# Mutating a minibinder against a Flavobacterium RNA methyltransferase

The target was an RNA methyltransferase from Flavobacterium.

Target sequence: MPFDENNAQRIRTFLQHKEADFFEKKMFGGLVFMVDEKLCCGTRIDKKVGENLLLCRIDDKTYAEALERDDILPMPNAERPMKNYIFITENGWKRNQDLEFWLQKCLDFNPQAKSSKKK

Starting minibinder: SDAAVAGVTADQVEQFILDYVEQHGEDEGEDGEVAALLAFLLGMVDPDEAGRPATIERLLREMKEINPGLVDPMEANPDVSPALIEAFRRV

Co-folded model of the target and the binder:
Amino acid sequence: MPFDENNAQRIRTFLQHKEADFFEKKMFGGLVFMVDEKLCCGTRIDKKVGENLLLCRIDDKTYAEALERDDILPMPNAERPMKNYIFITENGWKRNQDLEFWLQKCLDFNPQAKSSKKK
Amino acid sequence: SDAAVAGVTADQVEQFILDYVEQHGEDEGEDGEVAALLAFLLGMVDPDEAGRPATIERLLREMKEINPGLVDPMEANPDVSPALIEAFRRV
Repeated sequence: MPFDENNAQRIRTFLQHKEADFFEKKMFGGLVFMVDEKLCCGTRIDKKVGENLLLCRIDDKTYAEALERDDILPMPNAERPMKNYIFITENGWKRNQDLEFWLQKCLDFNPQAKSSKKK
Repeated sequence: SDAAVAGVTADQVEQFILDYVEQHGEDEGEDGEVAALLAFLLGMVDPDEAGRPATIERLLREMKEINPGLVDPMEANPDVSPALIEAFRRV
């Protein structure tokens, strides 16, 4: 399974608790959460490193601070990183307080995020 | 089916995605989010499975679900083969 169902539930529970308007979209077996019709966060198992990754879409400040950490990977890769998108490696979100930190950053950014669909 | 993606390699699909991300990854609005979703999709492909026709077909199908209008930048990109464009239209 390209994502861990227990980790997906951890994300789902947080979004439900925050009363976010979201739906889930499976993508090649990974999972993204669309909040207010916009990409917000997601999760996948990275087979090369064998870790559960958390995808975060975050503001400029949080992104710059995240790049200084040891528990991140750029998306899609180190050669062509996309600004405002980052993977948190498993150790960086296995504790619930760390997961909630990142998910709250994603929700804080989400109103500013641009949509793939125009109004 | 294997016939739906005849002549298409995983490298061709990957290169299109990376070109799109390079061109649109910092764009605001639709094109930027499409680039992000394509980048995420690319990261999900198992390297050992990447060359299989079923994997390529699924990848193209999920790209079309992200944005069926990707045919336009495919046609505009001189490095994109007619086989890739035909496969994308077909799925």

Every structure and binding outcome described here was computed rather than measured.

## Trial 1: E33A+F40S

The E33A+F40S variant was predicted to bind far less strongly than the starting design, the initial template. On binder helix 2, Glu33 had made a salt bridge with target Arg57 and hydrogen bonds to the backbone of Leu39 and Ser116. Binder Phe40 had nestled among target Met27, Val32, Arg44, Leu55 and Phe87. No reliable pose emerged, plausibly because the small replacements removed a polar anchor and a hydrophobic one together.

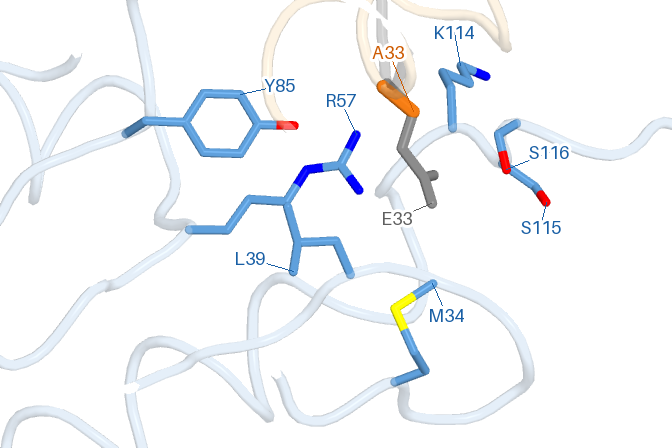
E33A laid onto the template's pose, with the old side chain gray, the new one orange, and target residues including Leu39, Arg57 and Ser116 blue. Each close-up shows one of several predicted models, with close polar atoms joined by dashes; the description keeps to bonds found in a majority of the models.

## Trial 2: E33Q+E62M

The predicted effect of E33Q+E62M was a sharp reduction in binding. Glutamine kept the size of binder Glu33 without the charge that complemented target Arg57. On helix 3, methionine could not reproduce Glu62's hydrogen bond to the backbone of target Phe28. Either loss may have mattered, but the modelled complex was too uncertain to interpret.

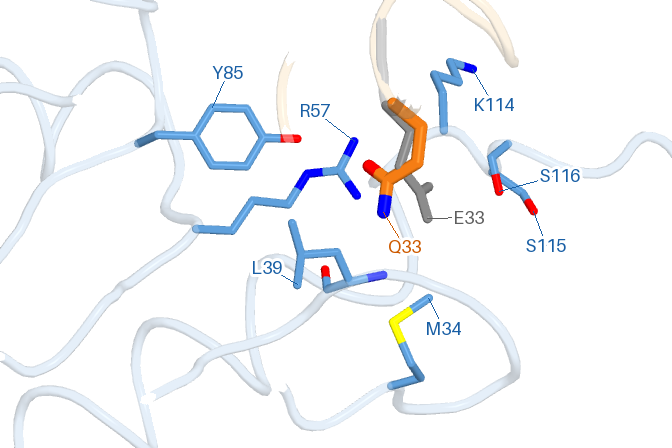
E33Q laid onto the template's pose, beside target Leu39, Arg57 and Ser116.

## Trial 3: F40I+E62L

Next came F40I+E62L, modelled as a looser binder than the template. Binder Ile40 retained target Met27 and Leu55 and reached Leu39 and Tyr85, but gave up Val32, Arg44 and Phe87. Binder Leu62 still touched target Phe28, without the hydrogen bond or the Met27 contact. Keeping these positions hydrophobic apparently did not make up for the missing ring and carboxylate.

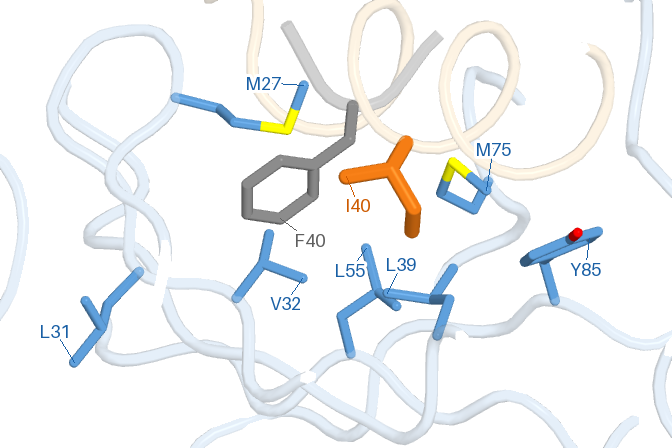
F40I among target Met27, Val32, Leu39, Leu55 and Tyr85.

## Trial 4: E33H+M44Q

The E33H+M44Q variant was expected to bind much more weakly, and it could not be placed with confidence. Histidine offered target Arg57 no negative charge. Glutamine replaced a binder loop methionine that had rested on target Phe28, Gly30 and Arg44. Losing Glu33 again seemed the likelier cause, although the pairing left that unproven.

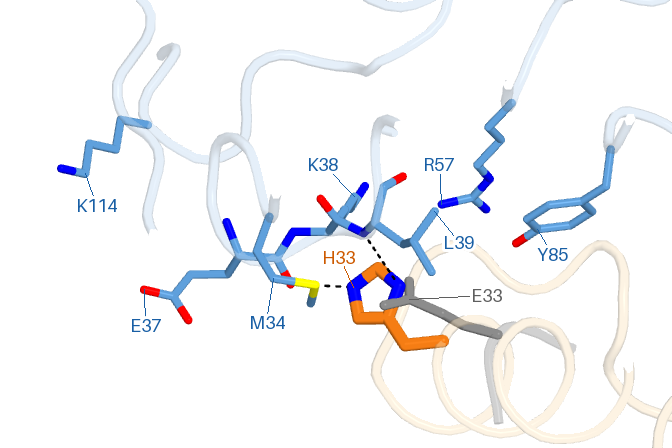
E33H near target Met34, Leu39, Arg57 and Tyr85.

## Trial 5: A35Y+A39M

What A35Y+A39M did to predicted binding was reduce it. On helix 2, Tyr35 leaned on target Met82, which alanine had only grazed, and Met39 kept the existing contact with target Pro76. Binder Glu30 meanwhile left target Ser116, so the added bulk may have disturbed the seating of the helix.

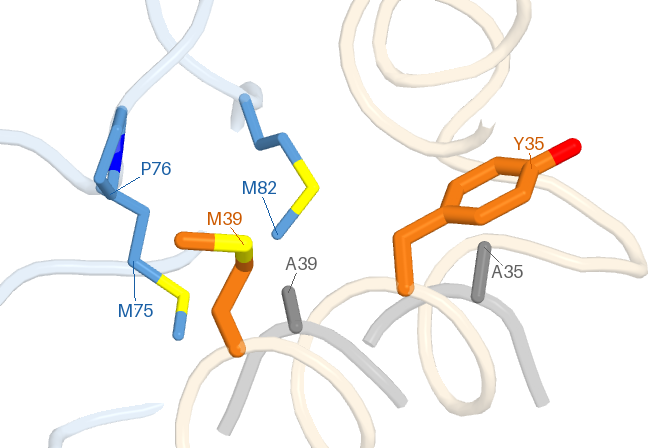
A35Y+A39M with target Met75, Pro76 and Met82.

## Trial 6: V34I+L41G

Next came V34I+L41G, modelled as a tighter binder, and it became the template. Both helix 2 positions actually gave up contact: Ile34 lost valine's glancing touch on target Ser116, and Gly41 only skimmed target Phe28, where leucine had engaged Met27 and Phe28. Binder Val45 and Arg58 also left that ring.

Binder Phe40, however, gained target Gly30 and Thr43, plus a backbone hydrogen bond to Arg44. Removing the neighbouring leucine may have let it settle more closely, though neither mutation was tested alone.

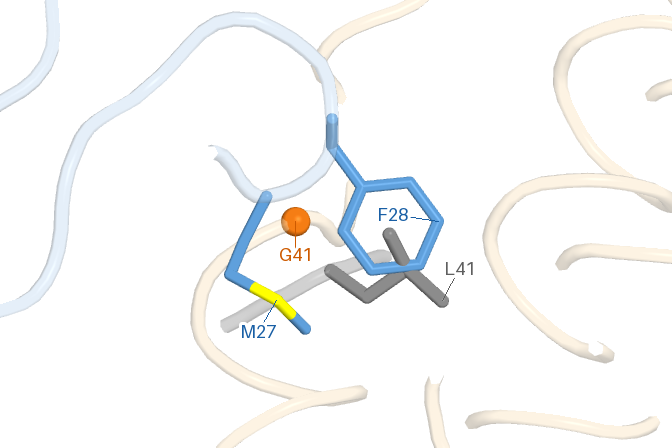
L41G beside target Met27 and Phe28.

## Trial 7: A39N+L42R

The A39N+L42R variant was predicted to bind less strongly than the new template. Binder Asn39 kept target Pro76 but exchanged Met75 for Met82. In the following loop, Arg42 merely brushed target Arg44 and Pro76, whereas leucine had sat against the proline. Polar side chains seemed a poor match for this greasy patch, despite a new salt bridge from binder Glu28 to target Lys83.

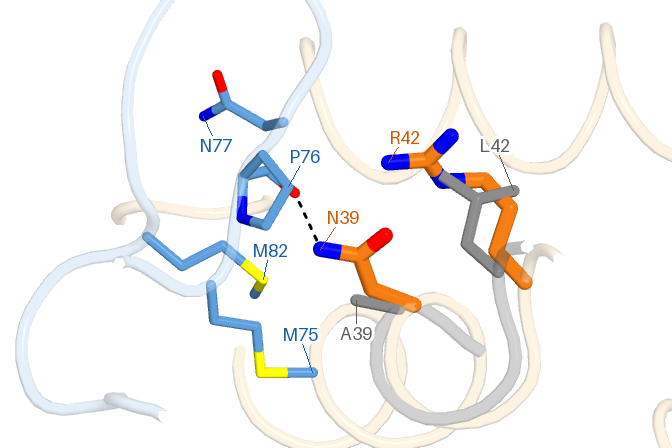
A39N+L42R with target Met75, Pro76, Asn77 and Met82.

## Trial 8: L18N+A36F

The computed effect of L18N+A36F was a large drop in binding. On helix 1, Asn18 lost leucine's light contact with target Asn77 and Arg80. On helix 2, Phe36 kept alanine's target partners, Met82 and Tyr85, and added Leu39, Leu55, Met75 and Phe87. Yet binder Val21, Ala39 and Phe40 each shed contact, suggesting that the ring acted as a wedge.

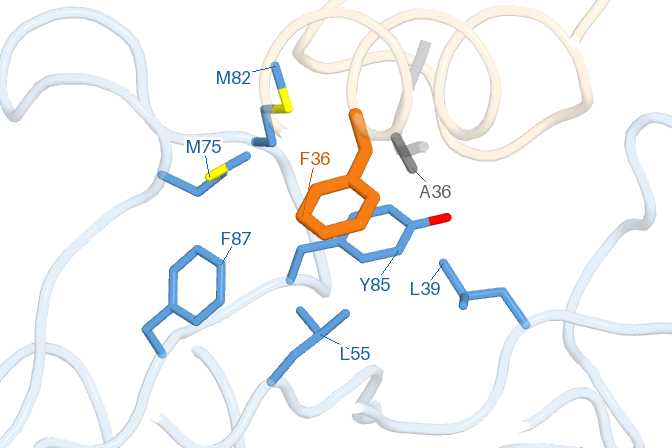
A36F among target Leu39, Leu55, Met75, Met82, Tyr85 and Phe87.

## Trial 9: A35F+A36F

With A35F+A36F, the expected result was a far looser binder. Rings replaced binder Ala35, at the edge of target Met82, and Ala36, against Met82 and Tyr85. There was no trustworthy pose to inspect, but this face of helix 2 probably lay too close to the target for so much bulk.

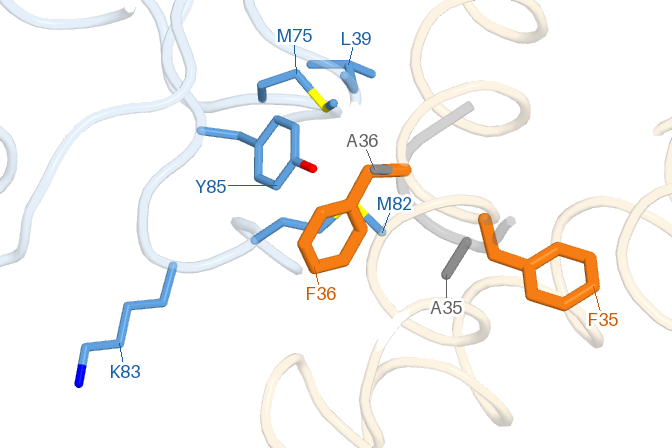
A35F+A36F near target Leu39, Met75, Met82 and Tyr85.

## Trial 10: E33D+A36L

The E33D+A36L variant was predicted to bind far less strongly. Binder Asp33 kept its charge and still reached target Ser116, but lost Arg57 and Leu39, presumably for want of a methylene. Binder Leu36 picked up target Leu39 while binder Leu37 lost it. Short reach and crowding could both have contributed.

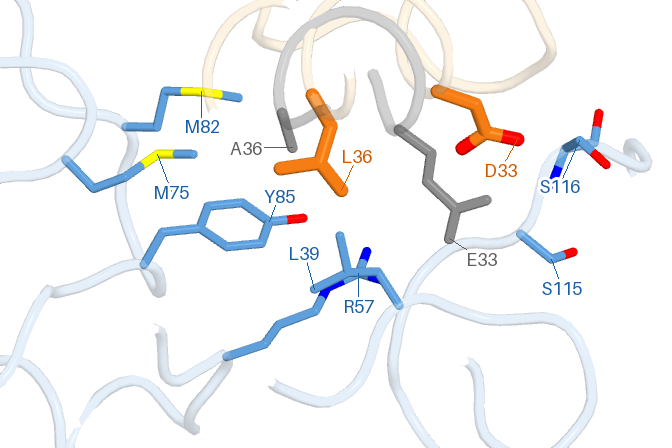
E33D+A36L with target Leu39, Arg57, Met82, Tyr85 and Ser116.

## Trial 11: E30Y+E62K

Relative to the template, E30Y+E62K greatly reduced predicted binding. On helix 2, Tyr30 scarcely reached target Ser116, against which glutamate had rested. Binder Lys62 lost the hydrogen bond to target Phe28 and lay near target Lys25, a likely source of repulsion. The binder shifted, and new interactions between helix 1 and target Arg80 apparently did not compensate.

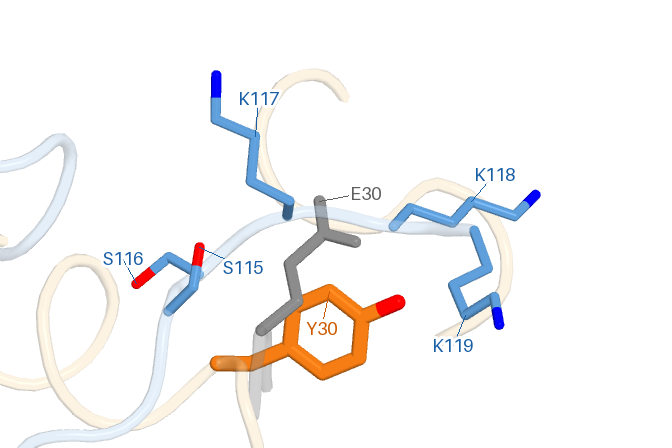
E30Y beside target Ser115, Ser116 and Lys117 to Lys119.

## Trial 12: E22A+M44E

With E22A+M44E, the expected result was a tighter binder, which became the template. Ala22 on helix 1 gave up the salt bridge to target Arg80, while Glu44 kept methionine's contacts with target Phe28 and Arg44. Binder Ala35 gained target Met82 and binder Glu62 regained target Met27, although binder Ala39 left target Pro76. A carboxylate might have suited the positive charge of target Arg44, but no salt bridge appeared there, and the contacts did not clearly explain the gain.

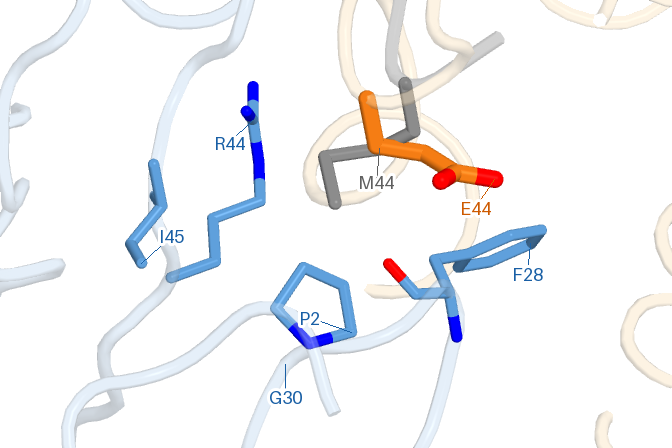
M44E with target Phe28, Gly30 and Arg44.

## Trial 13: E44M+N67D

The E44M+N67D variant was predicted to bind less strongly than this template. The restored Met44 touched target Phe28 but not Arg44, and binder Glu62 lost target Met27. Binder loop position 67 made no lasting contact before or after, which pointed tentatively to Glu44 as the useful residue.

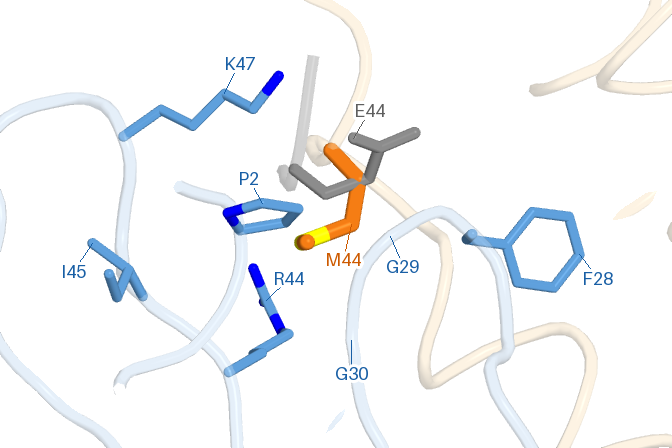
E44M with target Phe28, Gly30, Arg44 and Lys47.

## Trial 14: G32R+N67D

What G32R+N67D did to predicted binding was essentially nothing, so the template stayed. On helix 2, Arg32 turned glycine's faint contact with target Met82 into packing and hydrogen-bonded to the Lys83 backbone. Binder Glu28 left target Lys114, perhaps offsetting this. Binder Asp67 only grazed target Lys117, and its apparent harmlessness here strengthened the case for Glu44.

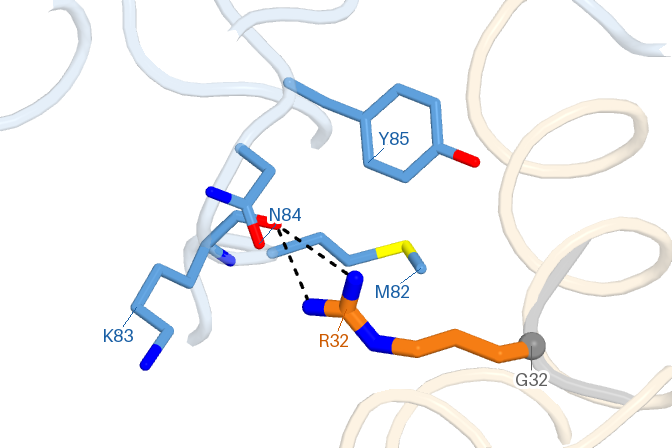
G32R beside target Met82, Lys83, Asn84 and Tyr85.

## Trial 15: E33T+L37V

Next came E33T+L37V, modelled as a much looser binder. Binder Thr33 still touched target Ser116, but the hydrogen bonds and the Arg57 salt bridge were gone. A helical turn along, Val37 held target Met27 and lost Leu39. Both replacements seemed too short to span the gap.

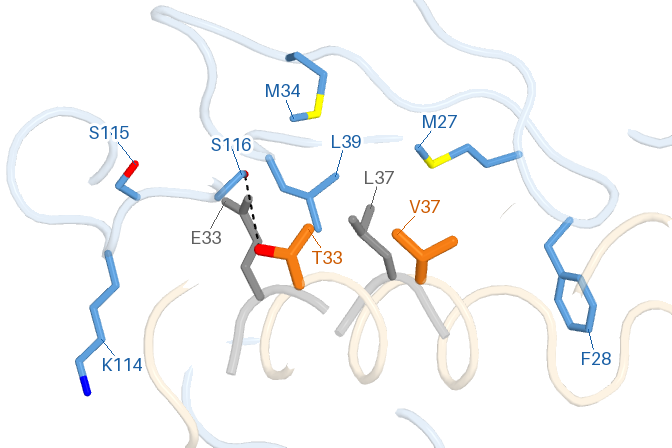
E33T+L37V with target Met27, Leu39, Ser115 and Ser116.

## Trial 16: E30L+L42R

The E30L+L42R variant was expected to bind much more weakly. Binder Leu30 maintained contact with target Ser116, but Arg42 lost both leucine's packing against target Pro76 and its backbone hydrogen bond to target Arg44. Binder Ala36 also left target Met82. As in trial 7, arginine looked ill-suited to this loop, though removing the charge at position 30 may have contributed.

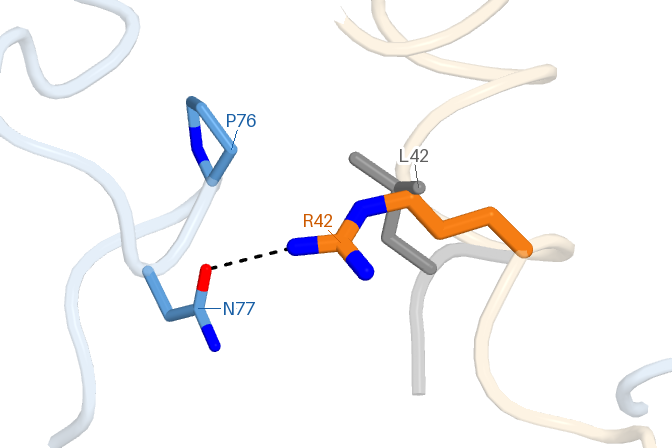
L42R beside target Pro76 and Asn77.

## Trial 17: E30D+L59M

The computed effect of E30D+L59M was reduced binding. Like the residues they replaced, binder Asp30 touched target Ser116 and Met59, on helix 3, touched target Phe28. Elsewhere, contact with target Pro76 increased, while binder Ala35 and Glu62 lost target Met82 and Met27 respectively. The contacts at the mutated sites offered no explanation.

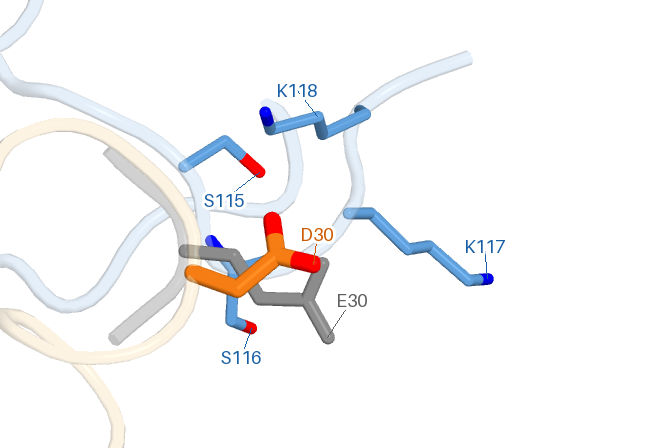
E30D beside target Ser115, Ser116, Lys117 and Lys118.

## The final design

The best design came from trial 12 and carried E22A+V34I+L41G+M44E. Its interface was modelled with confidence, and its predicted binding was far better than that of the starting design.

Final sequence: SDAAVAGVTADQVEQFILDYVAQHGEDEGEDGEIAALLAFGLGEVDPDEAGRPATIERLLREMKEINPGLVDPMEANPDVSPALIEAFRRV

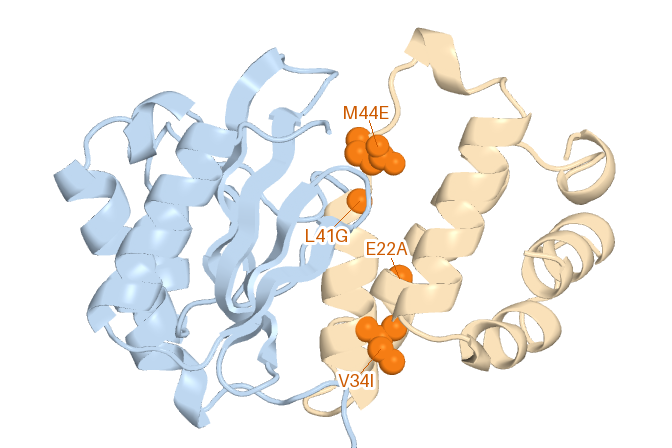
The final complex, with the target pale blue, the binder pale orange and the side chains that differ from the start as orange spheres.

## What the target wants from a binder

The predictions favored an interface built on helix 2. Binder position 33 called for glutamate, with the charge and reach to engage target Arg57 and the backbone of Leu39 and Ser116. Every variant replacing it fared far worse, though always alongside another mutation. Binder position 40 did best with phenylalanine in the pocket around target Met27, Val32, Leu55 and Phe87, supported by binder Leu37.

Around these anchors, the models favored small binder residues at 35, 36, 39 and probably 41, leucine at 42 against target Pro76, and glutamate at 30 and 44. On helix 3, Leu59, Met63 and Ile66 covered target Phe28, while binder Glu62 hydrogen-bonded to its backbone. The salt bridge to target Arg80 appeared dispensable.

The predictions argued against shortening or neutralizing binder Glu33, adding bulk at 36, and placing positive charge at 42 or 62. Extra contacts from a larger side chain were a poor guide to predicted affinity, since they repeatedly came with losses elsewhere.